Fitting a nanobody to a polar sheet on a DUF3617 family protein

A surface made largely of β-strands and rich in threonine poses an awkward chemical problem. Its small polar side chains offer little grease to bury, and its acidic groups must give up water when a partner covers them. A binder has to pay for that lost water with well-placed hydrogen bonds and close packing. The target here, a DUF3617 family protein from Nocardioides immobilis or possibly one domain of it, presented such a surface to a nanobody of 126 residues.

Target sequence: MLLANATPASAVTLWTKGFRPTGDVDGAGQIVREGLLGVGCERGNRLTIELTLTQGDAVGSATREFQCDGEPRDAVMVIHATTGLFEEGRAQVEATATERDKDGNVIDTVHKTPTITLQD

Starting nanobody: QVQLVESGGGLVQAGGSLRLSCAVSGRTSNVRTVGWFRQAPGKEREFVAGILLSSGLTYVADSAKGRFTISRDNAKNSVYLQMDSLKPEDTALYYCAASPLFLLILGGRPSLWSYWGQGTQVTVSS

Predicted starting complex, target first:
Amino acid sequence: MLLANATPASAVTLWTKGFRPTGDVDGAGQIVREGLLGVGCERGNRLTIELTLTQGDAVGSATREFQCDGEPRDAVMVIHATTGLFEEGRAQVEATATERDKDGNVIDTVHKTPTITLQD
Amino acid sequence: QVQLVESGGGLVQAGGSLRLSCAVSGRTSNVRTVGWFRQAPGKEREFVAGILLSSGLTYVADSAKGRFTISRDNAKNSVYLQMDSLKPEDTALYYCAASPLFLLILGGRPSLWSYWGQGTQVTVSS
């Protein structure tokens, strides 16, 4: 896929800024807080973010849901390790944002796989 | 717990098609991703395809891209692998797997999958 036309009229999910480049890992390596930048969607729709974070053998996931009002907002994902422990350094994110209308029909999806840096 | 039961395997000639089914039961609220793996004799278990149950978004491994399609029927708690243009090298034991994690591109690591079926044999003859 080429990136030539990134803003089609049918793309209603407003996640244009992506992820904060650094995430905050707690001292025990059990919790990561990662910033989502400019997240939103069309007024009246709902947006669900589903995320998996991996770093070597460490893994965790998180889900967050937003009621959209047409304005992009910054938000935080809180990821709990379910296997292993996170540490400072590079980590891989796989995240999907799914926009649904009031009846639950999927309107749009956005999939992002950034690398972030975890800091204590 | 989560139980996974595969069906639809069998013997097929090269160029043919099969549809595998995976019935998912038990604590299905813990299942976020369902996928298919395969293991040929003497080889490591290999990721084939995955689907996020919430959105229906799918990913298919390069070895199967364009030939295999994964799909779901949430009303039946089932996931399907449609396999077209089968080749002798597709011969393997095919496993359904499930995870509480959201795994598509990252799904290639078997250790990330918490629940496994018994497998269904697919044999492709020339």

Every structure and every change in binding described here came from computation, and none was measured. Residues are numbered sequentially along each chain, without an antibody numbering scheme.

In the starting model, the nanobody reached the target through CDR2 and CDR3. Binder residues 102 and 104 to 106 used their backbone to hydrogen-bond with the target's strand residues T52 and E94, while their side chains packed on the surrounding surface. Each step made one or two substitutions in the incumbent, the best design up to that point.

Step 1 introduced S54R in CDR2 and F102R in CDR3. Carrying both, the complex was predicted to be far less stable than the incumbent. Binder S54 had hydrogen-bonded to the target's E50 and, through the backbone, to its R100. Binder F102 had packed on target E50, L51 and S61, with a backbone bond to T52. Arginine might seem a natural partner for E50, but the variant could not be placed reliably on the target. The long cations may have fitted poorly where a small hydroxyl and a flat ring had been, although their effects could not be separated.

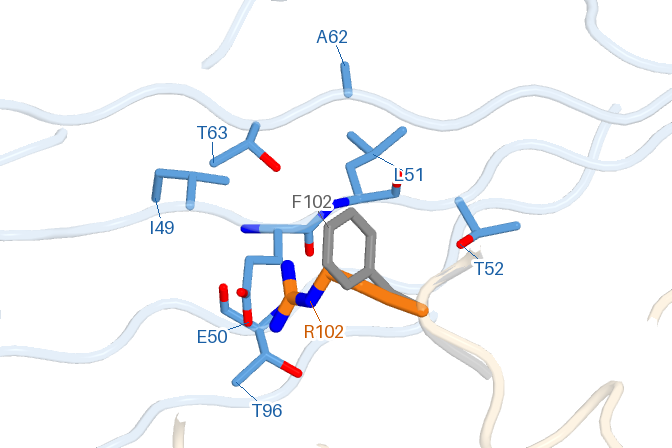
F102R near target E50, L51 and T52, with the variant laid onto the earlier pose, the old side chain in gray, the new one in orange and target residues in blue. Here and below, any dashes link polar atoms that lie close in one sampled model; only those that persist from model to model count as bonds in the text.

Step 2 combined L104S and I105W in CDR3, and this binder was expected to underperform the incumbent by a wide margin. Both original residues had made backbone hydrogen bonds to target E94, with L104 resting on target H111 and I105 on T113. No trustworthy pose emerged for the variant. Serine would cover much less of the histidine and tryptophan would need more room, so either could have unsettled this stretch of loop.

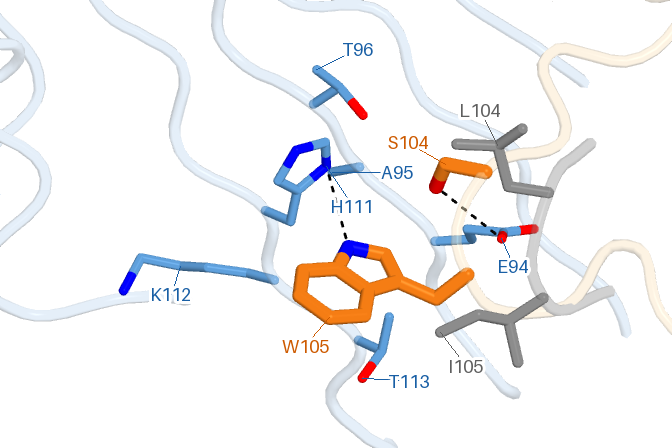
L104S and I105W beside target E94, H111 and T113.

In step 3, the binder bearing L57I in CDR2 and R109V in CDR3 performed far below the incumbent in the model. Binder L57 had lain against target H111. Binder R109 had formed a salt bridge with target D57 and a hydrogen bond to the backbone of G56, both in a loop. Valine can do neither, which could explain why the binding geometry became uncertain, but the altered branching at position 57 may also have counted.

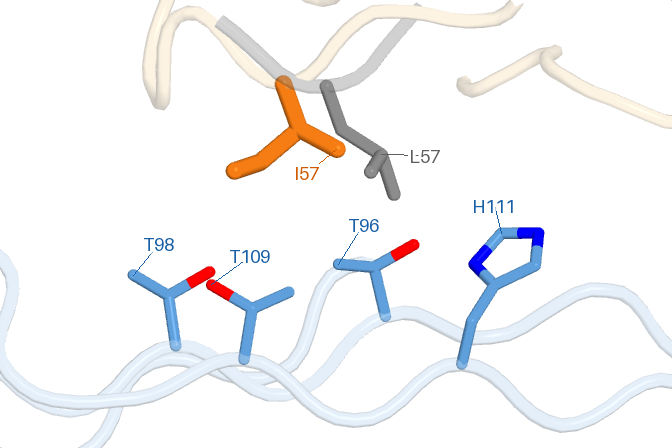
L57I near target T96, T98, T109 and H111.

Step 4 made the L104W and I105L mutant, which was a large predicted setback. Both side chains remained hydrophobic, yet the model no longer supported a definite arrangement against target E94, H111 and T113. Together with step 2, this suggested that binder position 104 might need roughly the size of leucine. Position 105 had changed on both occasions, however, so the inference was tentative.

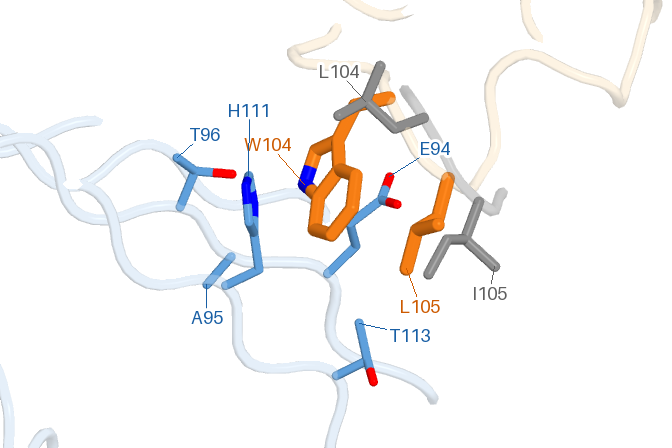
L104W and I105L beside target E94, H111 and T113.

Step 5 tested F102T alone. Had it been adopted, the displaced incumbent would have been much the better binder, by prediction. Threonine retains the backbone groups needed to bond with target T52, but it is too short to reproduce the ring's packing across E50, L51 and S61. The variant had no dependable pose, and here the loss could be assigned to one position. The phenylalanine side chain probably helped seat the loop.

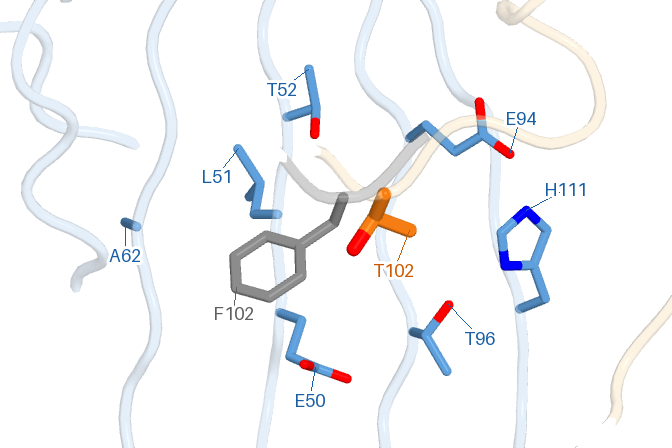
F102T near target E50, L51 and T52.

Step 6 paired F102P with L103R. With these substitutions, the modelled complex appeared far less stable than the incumbent, and its geometry was unresolved. Binder L103 had only grazed target T52 and E94, so it had little direct contact to lose. Proline at 102 removed both the aromatic ring and the backbone NH, while restricting the loop's shape. That was a plausible cause, though the arginine could not be cleared.

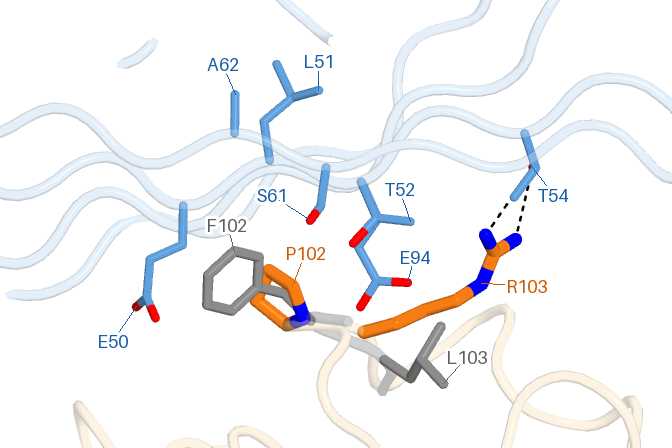
F102P and L103R near target E50, L51, T52 and E94.

In step 7, the binder with F102Y and L106V was predicted to bind much more weakly than the incumbent. Binder L106 had packed on target Q92 and E94 and made a backbone hydrogen bond to E94. Valine shortened that reach, while tyrosine added a hydroxyl to the ring that had lain on E50, L51 and S61. Both changes look conservative, but together they left no convincing pose, and neither could be singled out.

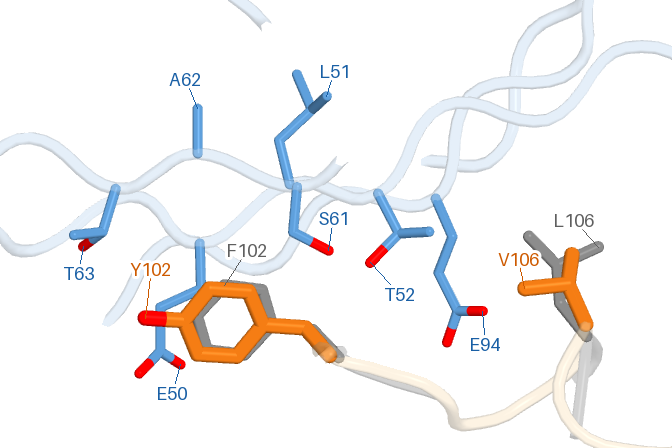
F102Y and L106V, with target E50, L51, T52, S61 and E94.

In step 8, the binder bearing L101M and F102I fell short of the incumbent in computed binding. Binder L101 had packed on target V59, and methionine kept that contact while reaching T52 and S61. I102 preserved the backbone bond to T52 and packed on E50 and E94, but lacked the ring's contacts with L51 and S61. Elsewhere, binder R32 gained a salt bridge to target E50, and binder S55 met target T109. These additions apparently did not make up for what was lost, perhaps the fit of the phenylalanine.

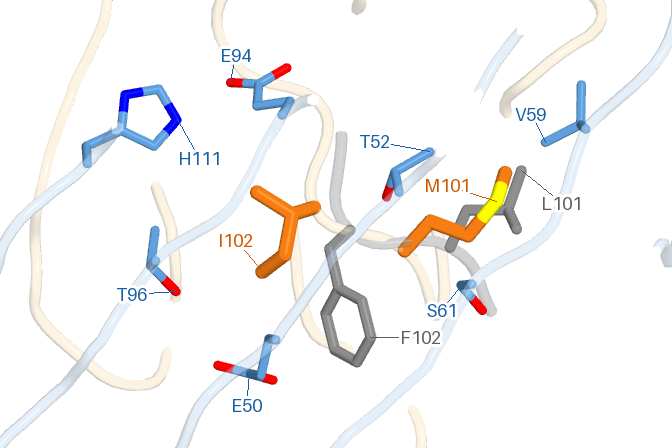
L101M and F102I among target E50, T52, V59, S61 and E94.

Step 9 produced the L101I and L106G mutant, which looked like a step backward in predicted affinity. I101 packed on target T52 and S61 instead of V59, and binder L112 lost its own contact with V59. G106 retained the backbone bond to target E94 but had no side chain to pack on Q92 and E94. Packing had thus been given up at two separate places.

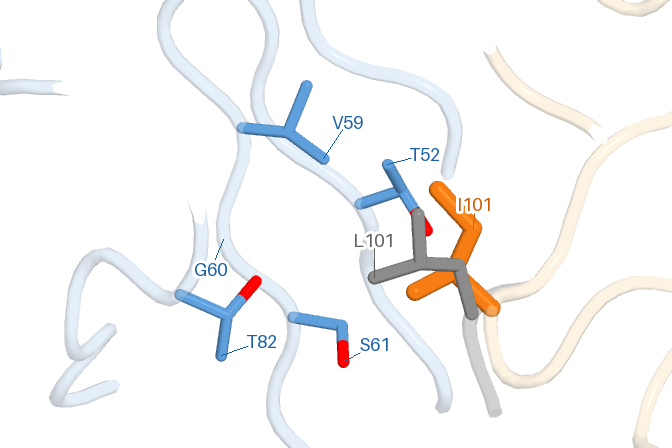
L101I near target T52, V59 and S61.

Step 10 took L101I by itself, and the incumbent again remained the better binder in the prediction. As before, the isoleucine lay on target T52 and S61, and both it and binder L112 missed V59. This substitution was therefore harmful even without the glycine. Moving a branch by one carbon had apparently been enough to uncover one of the site's few hydrophobic side chains.

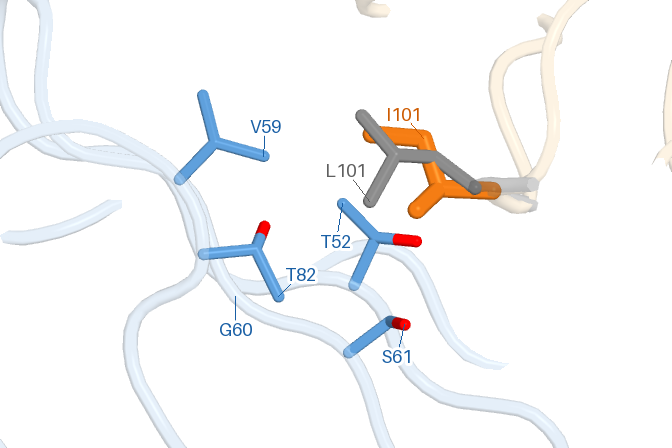
L101I as a single substitution, with target T52, V59, G60, S61 and T82.

Step 11 introduced S55I in CDR2 together with R109K. Carrying this pair, the complex was computed to be far less stable than the incumbent, with no reliable placement. Binder S55 had sat against target T98, where isoleucine may have been too bulky. Lysine preserved the positive charge at binder position 109, but not the forked guanidinium group suited to engaging target D57 and the G56 backbone together. Either explanation remained possible.

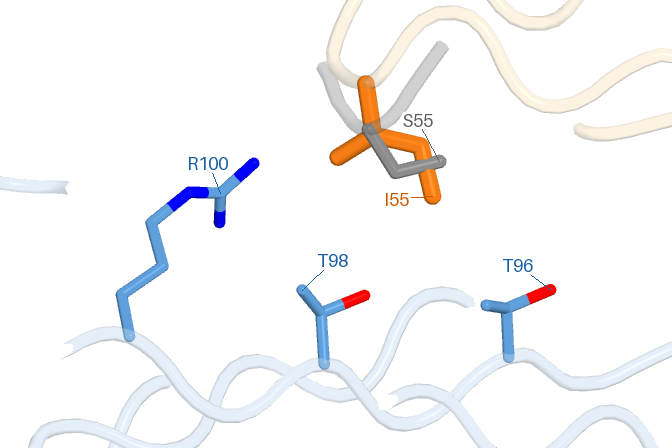
S55I near target T96, T98 and R100.

In step 12, the binder with L101D and R109H was expected to fall far behind the incumbent. Aspartate put a charge where leucine had packed on target V59, and histidine, shorter than arginine and mostly neutral, was an unlikely partner for a salt bridge with target D57. The model gave no firm pose in which to check either idea. Every replacement of binder R109 had now fared badly, but always alongside another substitution.

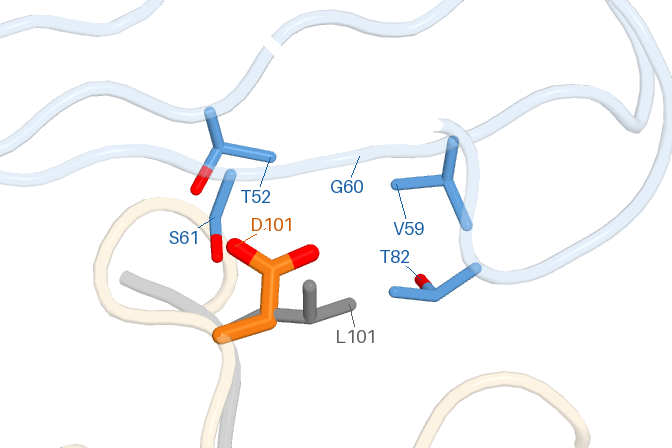
L101D near target T52, V59 and S61, with the variant laid onto the earlier pose.

In step 13, the binder bearing S29F in CDR1 and I105D outperformed the incumbent in predicted binding. Neither serine nor phenylalanine at position 29 touched the target consistently. D105 kept the backbone bond to target E94 and the packing on T113, while bringing its negative charge close to that of E94, which would ordinarily be unfavorable. The contacts did not explain the gain. They did show that position 105 could keep its role without a hydrophobic side chain. Both substitutions were carried forward in the new incumbent.

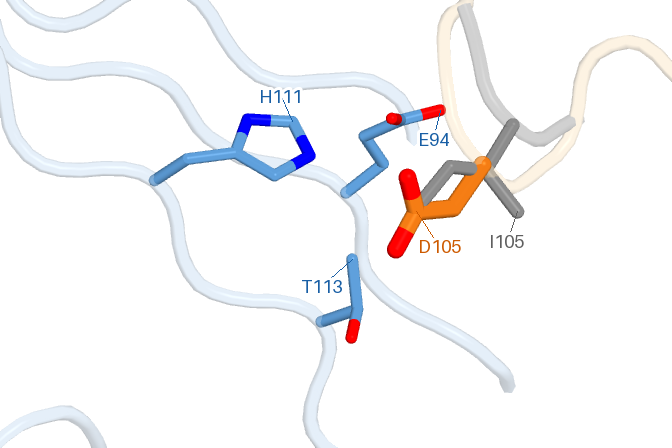
I105D beside target E94, H111 and T113.

Step 14 added F102H and L112Q to that design, and the mutant was a severe step backward in the model. Binder L112 had by then been packing on target T54 and V59, while F102 still covered E50, L51 and S61. Both substitutions put more polar groups in place of hydrocarbon, and no credible pose survived. Histidine's ring may have been too small or too polar to stand in for phenylalanine, though glutamine could share the blame.

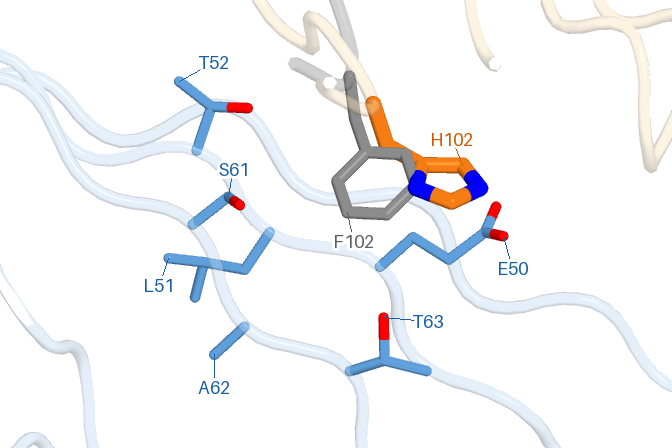
F102H near target E50, L51, T52 and S61, with the variant laid onto the earlier pose.

Step 15 tested L106R alone, and with it the incumbent was surpassed as a predicted binder. Arginine retained leucine's packing on target Q92 and E94 and the backbone bond to E94. It also packed on T113 and added hydrogen bonds to Q92 and to the backbone of V93, T113 and P114. Its aliphatic stem evidently did the leucine's work, while its tip reached polar groups that leucine, valine and glycine could not bond with. The gain belonged to this substitution, which joined the incumbent.

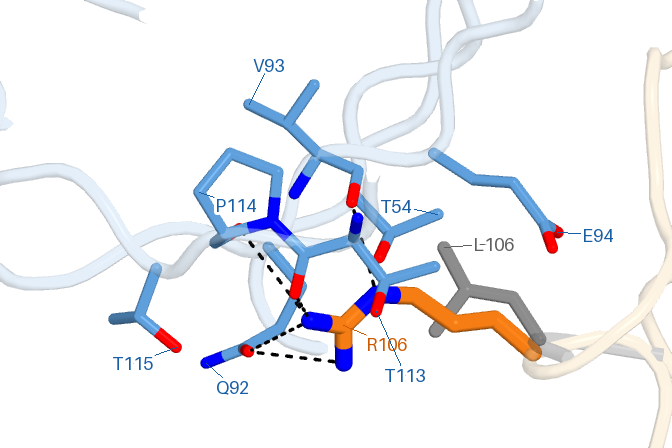
L106R among target Q92, V93, E94, T113 and P114.

Step 16 combined L101Y and D105R. Carrying these, the modelled complex appeared more stable than the incumbent. Y101 preserved the packing that leucine then had on target T52 and V59, and it added hydrogen bonds to the target's loop residues T82 and T83. R105 kept the backbone bond to E94 and the contact with T113, and removed the close pairing of negative charges, although it showed no salt bridge. Binder L57 lost its contact with target H111. The new hydrogen bonds and the relief of repulsion could each have helped, and both substitutions were kept.

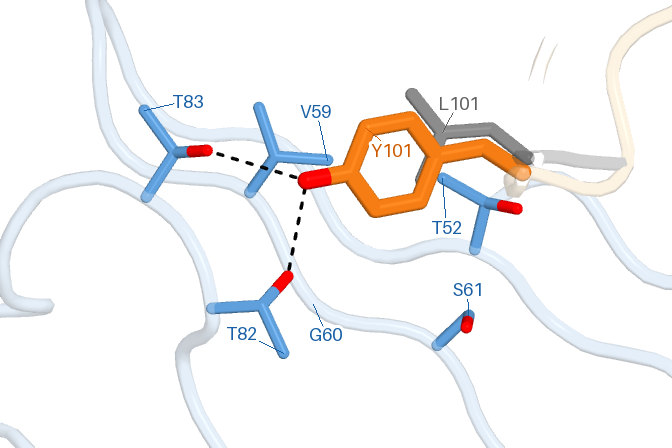
L101Y near target T52, V59, T82 and T83.

This design was the best overall. It differed from the start by S29F, L101Y, I105R and L106R, and it was predicted to bind far better, with a confidently modelled interface.

Final nanobody: QVQLVESGGGLVQAGGSLRLSCAVSGRTFNVRTVGWFRQAPGKEREFVAGILLSSGLTYVADSAKGRFTISRDNAKNSVYLQMDSLKPEDTALYYCAASPYFLLRRGGRPSLWSYWGQGTQVTVSS

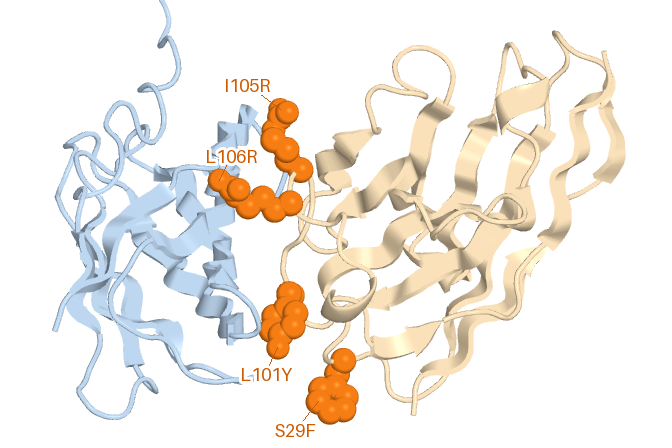
The whole final complex, with the target in pale blue, the binder in pale orange and the side chains that differ from the start as orange spheres.

For this target, the predictions favored a CDR3 that made backbone hydrogen bonds to target T52 and E94, with side chains fitted to the surface on either side. They favored phenylalanine at binder position 102, over target E50, L51 and S61, since every variant that replaced it lost ground. Position 101 did best with a side chain that covered target V59 and could also bond to T82 and T83, as tyrosine did. Position 106 did best with arginine, long enough to pack and then donate hydrogen bonds to the target's backbone. Position 105 was more permissive and accepted either charge.

On weaker evidence, drawn from paired substitutions, the predictions also favored keeping binder L104 on target H111, L112 on V59, and R109 beside the G56 backbone, although its salt bridge to D57 was absent from the final model. In CDR2, the best design retained small serines at 54 and 55, against target E50 and T98, and leucines at 52 and 57, on target T96. The changes to avoid, as modelled, were replacing the ring at 102, putting isoleucine or perhaps a charge at 101, and probably shortening 106 or greatly resizing 104. Polar groups were favored most clearly where they found a partner and left the existing packing intact.